Scientist: How does a nanobody grip a patch where greasy side chains lie among charged and polar ones? The target is an acylphosphatase from Lactobacillaceae.

Target sequence: MITNEIIVHGLVQGVGFRFMTKLVADQLHVFGTVENLANGDVRIVAQADSETMTHFLTKIKASPSPSGHVETMQVRELTDVQPLHSFRVTG

Starting nanobody: EVKLVESGGGLVQPGGSLRLSCAASGSTIILYLMGWYRQTPGKQRDLVADILSEGDTEYGDSVKGRFTISRDNTKNTVYLQMNSLKPEDTAVYYCYGVLTTDRHYWGQGTQVTVSS

Computed backbone of the complex, before any changes:
């Protein structure tokens, strides 16, 4: 199990990105959270095995939202994260 | 094949109200997400509101507090109550539905015009 923080930059707020990210996460069995940041980015915390994480990141990079567009993603592994059991939209 | 049919658009004065409806046909499975996007000429479609099958809702910042989304899963229908309408709410409103990551559906659009 890997836990990553993903900072997504692009046309990602006001376009349904968070709920569609939750859809992708639920279908791939990824746990974590998604929230809008004040600077216009979206922050995702994702916990999954390495193979599932690769599929998740590919889906997010292609934008799960019909009106969204991802310009960049910054991925950073987190440590000391407790096991998660759901994917939630937090902000 | 799932089809989304909108109704309820029209012309209204500023401060007025409209209620949009969208029924999904062609599926016995409750859609994961239903919602509304709107578009003005030359712009991208913007999220107005969406709602998960479990009832969780999301709103665009410009409509929060004025619009209310709801759904009836037994009818596979989503509703948008639009109150305190402003000229900037003038747009074509599209119903949007998601069955899976690969099965997304759009309605034909309904015009909402807010004009004195």

Colleague: It has to cover nonpolar surface without stranding polar groups away from water. Every structure and binding effect here is a model's prediction, not an experimental finding. Numbering runs sequentially along each chain rather than by an antibody scheme. Each design makes substitutions in the parent, the best nanobody so far.

Scientist: What do T57V, L99N and T100S do?

Colleague: They are predicted to be very damaging, leaving no reliable pose. Binder Thr57 and Thr100 only graze the target and Leu99 has no steady contact, so the contacts don't explain it.

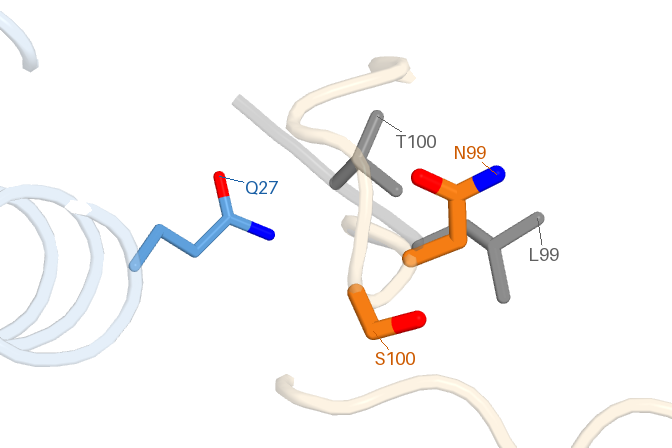
T100S and L99N overlaid on the parent's pose near target Gln27, with old side chains gray, new ones orange and target residues blue. Dashes in these pictures mark polar contacts in a single prediction; only those that persist from model to model count as bonds in the text.

Scientist: And E58L, Y96V and L99T?

Colleague: That design ranks far worse and cannot be placed confidently. In the parent, Glu58 in CDR2 forms a salt bridge with target Arg18, and Tyr96 in CDR3 rests on target Pro66. Leucine lacks the charge and valine the ring, but their effects can't be separated here.

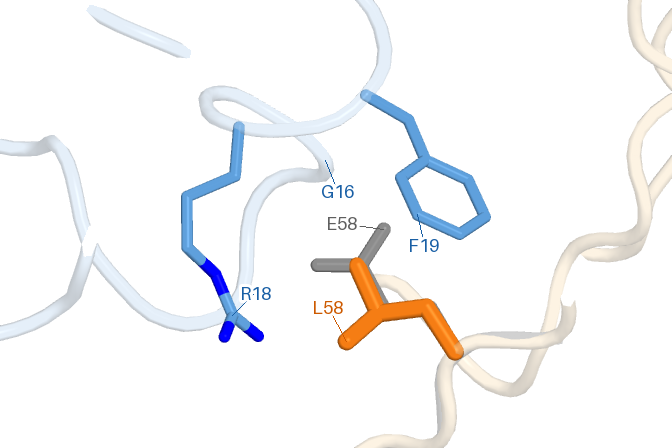
E58L overlaid on the parent's pose, beside target Gly16, Arg18 and Phe19.

Scientist: What about L52D, Y96I and H104N?

Colleague: Predicted binding is severely impaired, and the pose is uncertain. Binder Leu52 normally covers target Phe19 and Lys22. A carboxylate plausibly suits that aromatic ring poorly, though Tyr96 is also gone from the binder.

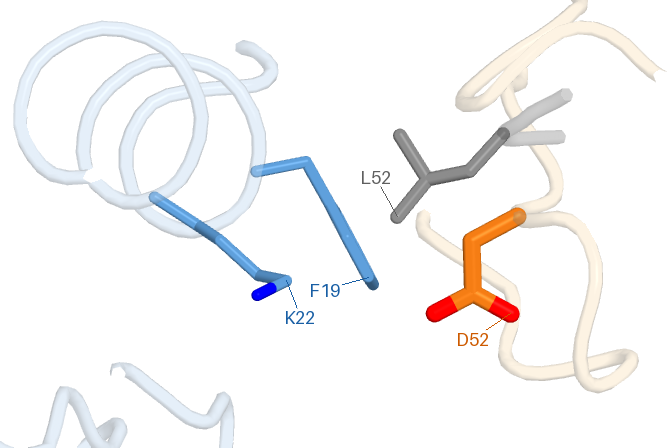
L52D beside target Phe19 and Lys22.

Scientist: Suppose we make T57M and E58I.

Colleague: We get a poorer predicted binder, with no settled pose. Isoleucine cannot pair with target Arg18, and its branching near the backbone may fit awkwardly, although the methionine could equally be responsible.

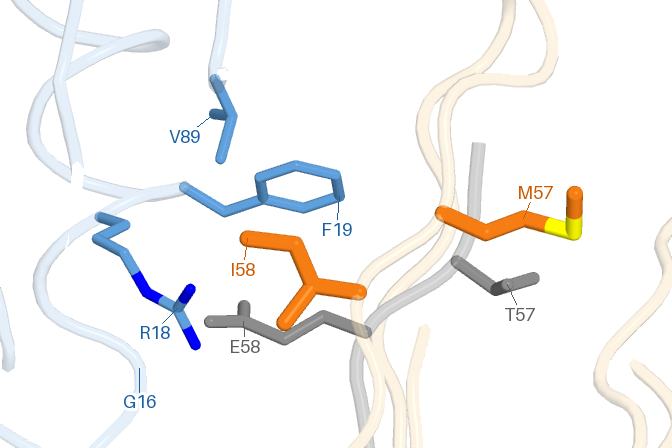
E58I and T57M with target Gly16, Arg18, Phe19 and Val89.

Scientist: How do D56I, Y96F and D102S fare?

Colleague: Far worse in the ranking, without a dependable pose. Phenylalanine keeps the ring that meets target Pro66, and both binder aspartates are peripheral. The missing hydroxyl or charges might matter, but the contacts offer no clear cause.

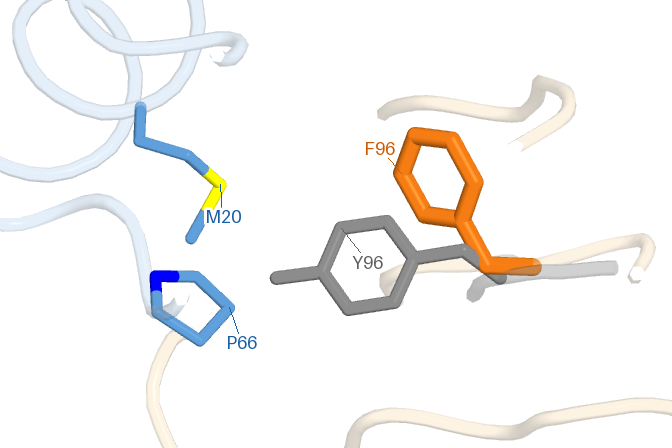
Y96F near target Met20 and Pro66.

Scientist: Take L52M with E58D.

Colleague: The pair is predicted to impair binding, and no convincing pose emerges. Both substitutions are conservative, yet both alter side chains lying on target Phe19, so shape may matter there.

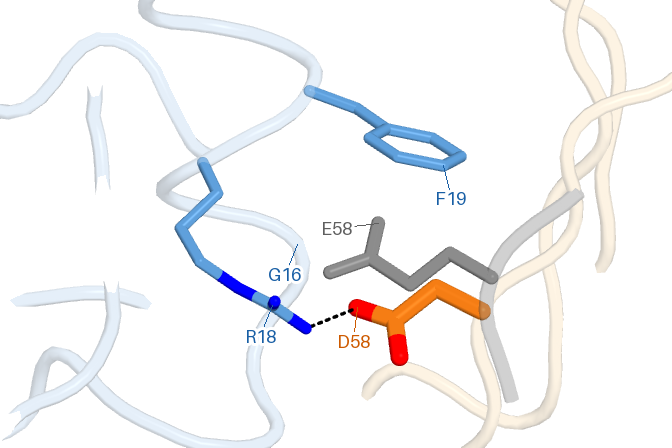
E58D beside target Gly16, Arg18 and Phe19.

Scientist: What happens with T57I and T101D?

Colleague: The modelled interface deteriorates sharply, with no trustworthy pose. Binder Thr101 in CDR3 sits against Leu23, Val24 and Gln27 on a target helix. Burying a charge on that largely nonpolar surface is probably costly.

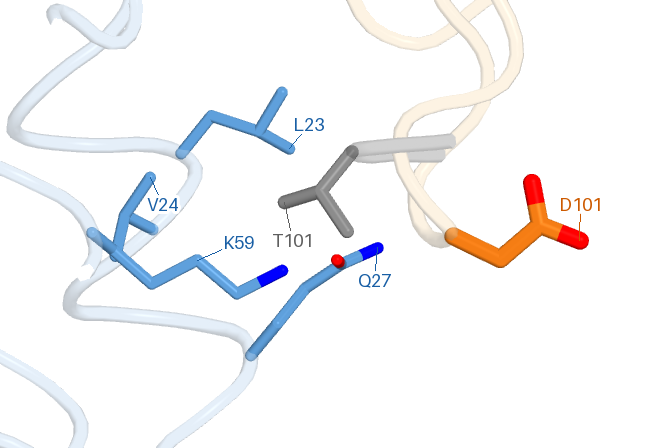
T101D overlaid on the parent's pose, among target Leu23, Val24, Gln27 and Lys59.

Scientist: And T57Y with E58D?

Colleague: These are predicted to be tolerated, ranking about level with the parent, which stays. Binder Asp58 still pairs with target Arg18 and lies on Phe19, which the new tyrosine merely brushes. A shorter acid can serve, casting some suspicion on L52M earlier.

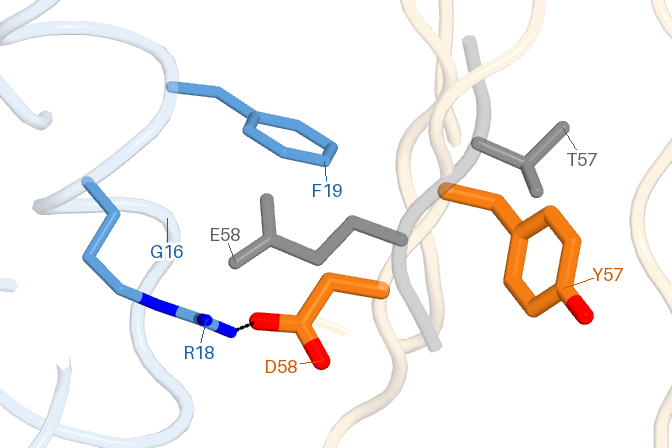
E58D and T57Y with target Gly16, Arg18 and Phe19.

Scientist: What do Y32S and T101V give?

Colleague: A far better predicted binder, which becomes the parent. Ser32 in CDR1 keeps touching target Leu23 but gives up the tyrosine's hydrogen bond to Asp26. Val101 swaps a hydroxyl for a methyl, losing the side-chain hydrogen bond to target Gln27 while keeping the backbone one and the packing.

Binder Leu33 and Val98 now reach target Leu23, and binder Asp102 forms a salt bridge with target Lys59. Closer nonpolar packing seems to outweigh the lost bonds, though neither substitution can claim sole credit.

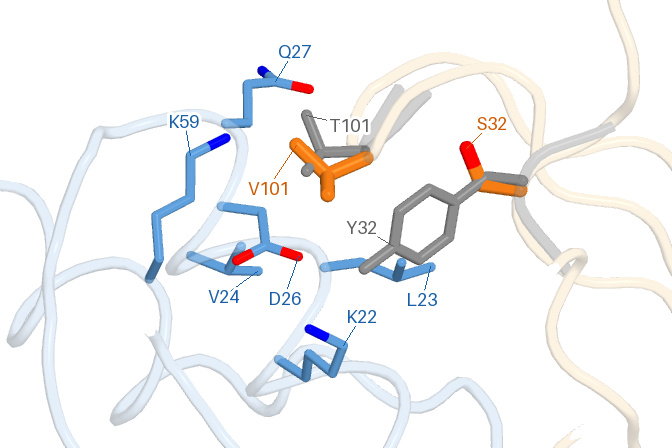
T101V and Y32S among target Lys22, Leu23, Val24, Asp26, Gln27 and Lys59.

Scientist: From that parent, what about L33P, Y96D and D102S?

Colleague: They are predicted to be highly damaging, and the pose becomes unreliable. Proline replaces a leucine spanning target Phe19 and Leu23, aspartate replaces the ring on target Pro66, and serine cannot form a salt bridge with target Lys59. Any could hurt.

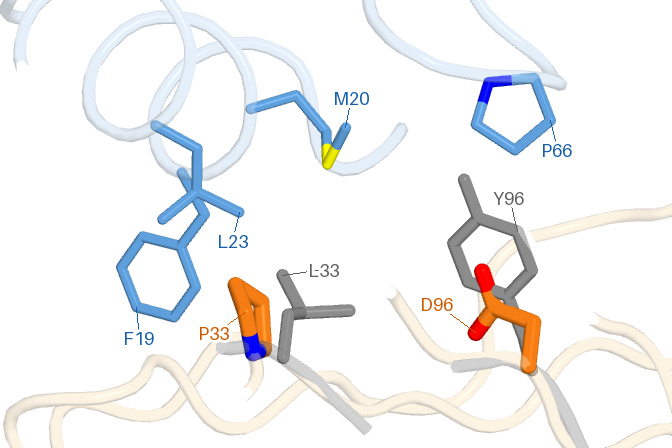
L33P and Y96D overlaid on the parent's pose, with target Phe19, Met20, Leu23 and Pro66.

Scientist: How about T57Y and E58L?

Colleague: The modelled interface improves, and both are carried forward. Binder Tyr57 only skims target Phe19, while Leu58 trades the salt bridge for packing on target Arg18, Phe19 and Val89. Arginine's hydrocarbon stem can partner a leucine, and an exposed salt bridge is often worth little.

In the framework, Tyr37 leaves target Pro66 to pack and hydrogen-bond at Val15, and Gln44 meets target Leu11. The earlier setback with E58L may therefore reflect its companion substitutions or the different parent.

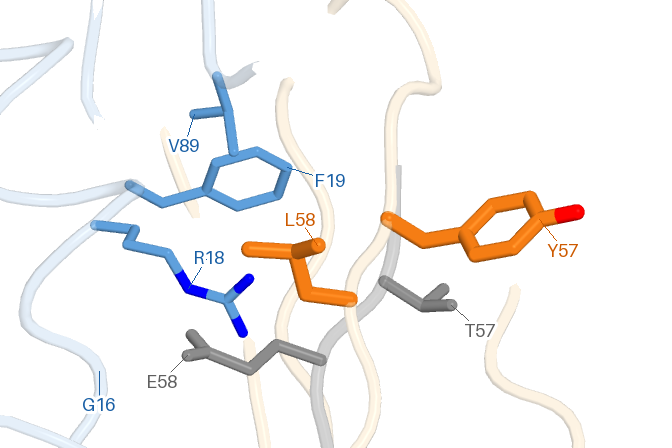
E58L and T57Y with target Gly16, Arg18, Phe19 and Val89.

Scientist: And T28S, I29F and Y57R?

Colleague: That set is predicted to be advantageous and gives the new parent. Binder positions 28 and 29 have no steady target contact before or after, and Arg57 grazes target Phe19 as tyrosine does. The contacts leave the gain unexplained.

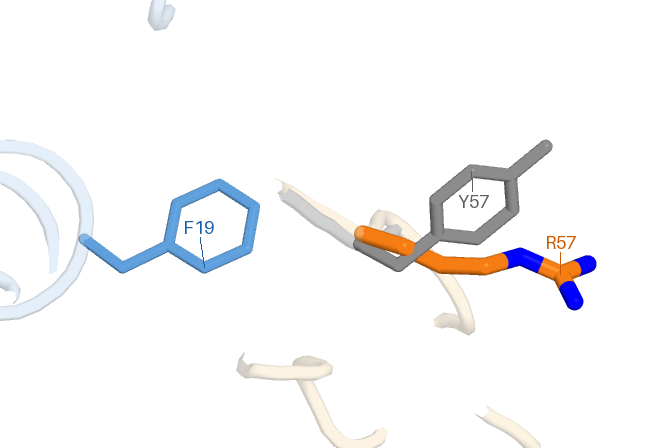
Y57R near target Phe19.

Scientist: What if R57T, L58E and V101T restore those starting residues?

Colleague: The design ranks far worse. Binder Glu58 regains its salt bridge to target Arg18 and Thr101 its hydrogen bonds to target Gln27. However, packing on target Val89 goes, as do framework contacts with target Val15 and Leu11. The polar bonds apparently don't compensate.

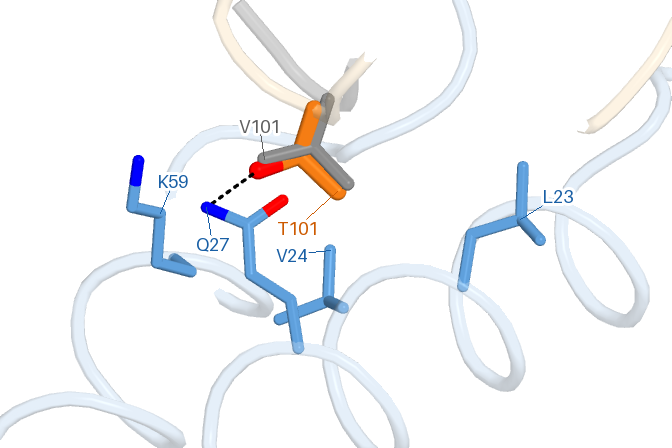
V101T among target Leu23, Val24, Gln27 and Lys59.

Scientist: What do L58N and V98S do?

Colleague: They are predicted to impair binding greatly. Binder Asn58 hydrogen-bonds to target Arg18 but misses Val89, and Ser98 scarcely reaches target Met20 and Leu23, which valine covers. Both probably sacrifice useful nonpolar contact.

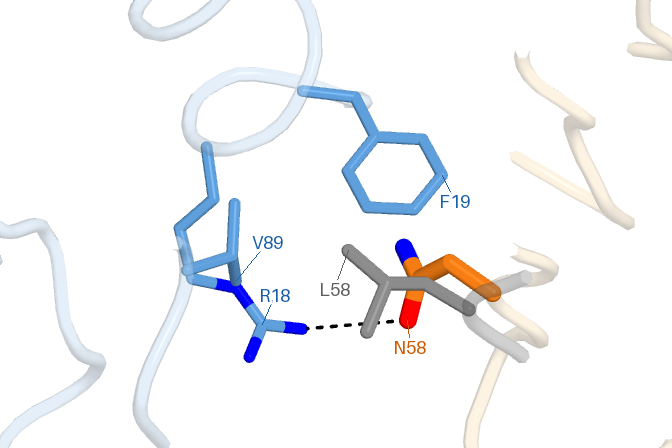
L58N beside target Arg18, Phe19 and Val89.

Scientist: Consider I51Y, L52M and H104P.

Colleague: That is a much poorer predicted binder. Met52 keeps leucine's contacts with target Phe19, Lys22 and Leu23, but binder positions 51 and 104 lose their faint ones, and the framework leaves target Val15 and Leu11. A bulky ring or a proline may distort the loops.

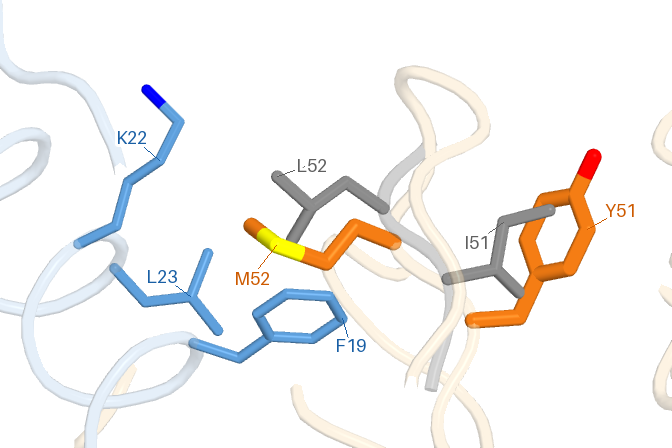
L52M and I51Y near target Phe19, Lys22 and Leu23.

Scientist: And L33R with L52N?

Colleague: The ranking falls steeply, and no firm pose remains. Both binder leucines cover target Phe19 and Leu23, a greasy patch likely to suit charged or polar replacements poorly.

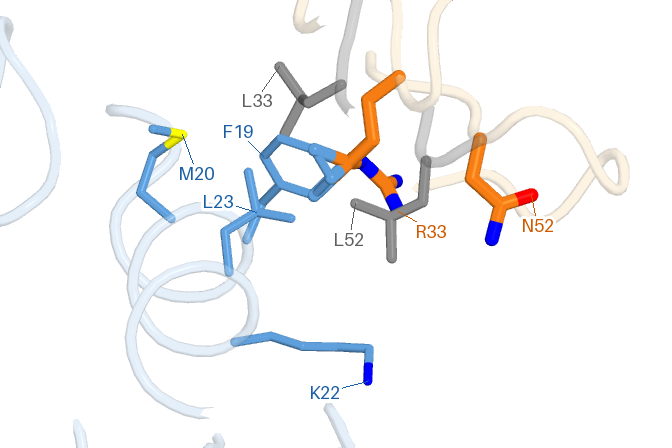
L33R and L52N with target Phe19, Met20, Lys22 and Leu23.

Scientist: What about L52F and D56E?

Colleague: The modelled interface deteriorates greatly as the pose shifts. Both new side chains touch target Phe19, but Phe52 misses target Lys22. Binder Leu33 slips off target Phe19, and Ser32 off target Leu23. The extra bulk may displace the nanobody.

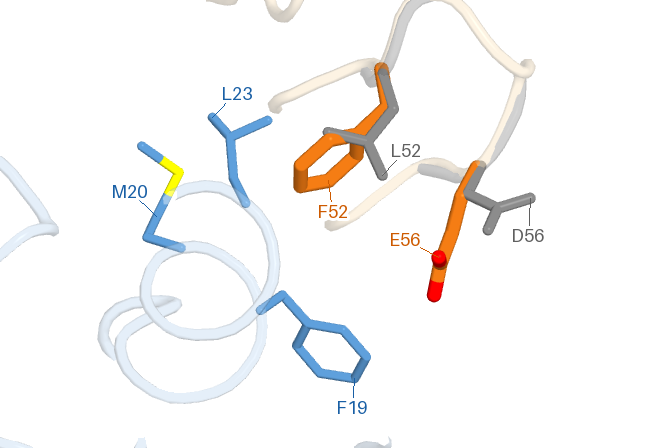
L52F and D56E near target Phe19, Met20 and Leu23, with the parent overlaid on the new pose.

Scientist: How do D56N and Y96D compare with the parent?

Colleague: They rank far worse, with the pose unresolved. Binder position 56, on target Phe19, loses its charge, while a carboxylate replaces the ring on target Pro66. Every design altering binder Tyr96 fares badly, though none alters it alone.

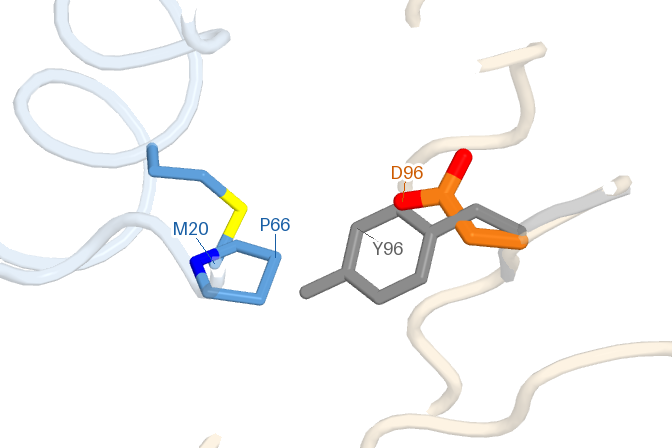
Y96D overlaid on the parent's pose, near target Met20 and Pro66.

Scientist: And D50N with D102Y?

Colleague: Together they are predicted to be strongly damaging. Binder Asn50 stays on target Phe19, while Tyr102 packs on target Lys59 in place of the salt bridge. Binder Val101 also reaches that lysine, but Tyr37 leaves target Val15. Either lost charge could matter.

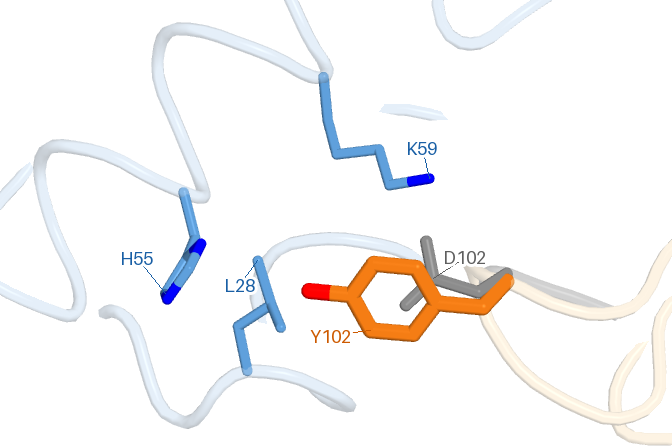
D102Y near target Leu28, His55 and Lys59, with the parent overlaid on the new pose.

Scientist: Which design is best overall?

Colleague: The one carrying T28S, I29F, Y32S, T57R, E58L and T101V. It ranks far better than the start, with a confidently predicted interface.

Final nanobody: EVKLVESGGGLVQPGGSLRLSCAASGSSFILSLMGWYRQTPGKQRDLVADILSEGDRLYGDSVKGRFTISRDNTKNTVYLQMNSLKPEDTAVYYCYGVLTVDRHYWGQGTQVTVSS

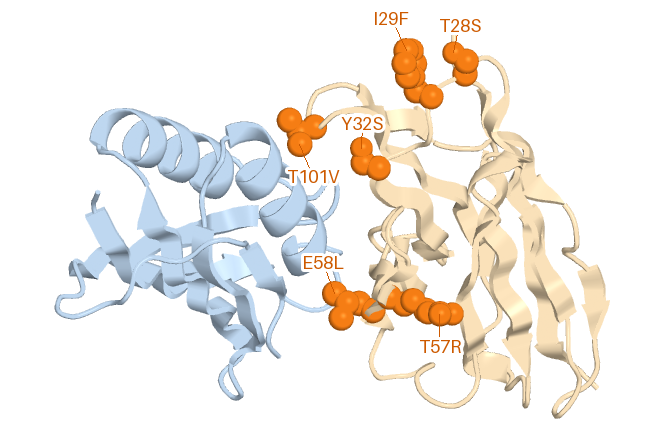
The final complex, with the target pale blue, the binder pale orange and side chains that differ from the start as orange spheres.

Scientist: So what does this target want from a binder?

Colleague: The predictions favor moderately sized nonpolar side chains along its helix: binder Leu33 and Leu52 over target Phe19 and Leu23, Val98 on target Met20 and Leu23, and Val101 on target Leu23, Val24 and Gln27. Binder Leu58 extends that packing to target Arg18 and Val89, and a small Ser32 accompanies the closer fit.

They also favor keeping binder Tyr96 and Trp106 on target Pro66, Tyr37 and Leu47 at target Val15, Asp50 and Asp56 beside target Phe19, and Asp102 paired with target Lys59.

They disfavor polar replacements at binder positions 33, 52, 98 and 101, extra bulk at 52, and trading packing for polar bonds at 58. Since the substitutions all come in groups, each preference remains an inference.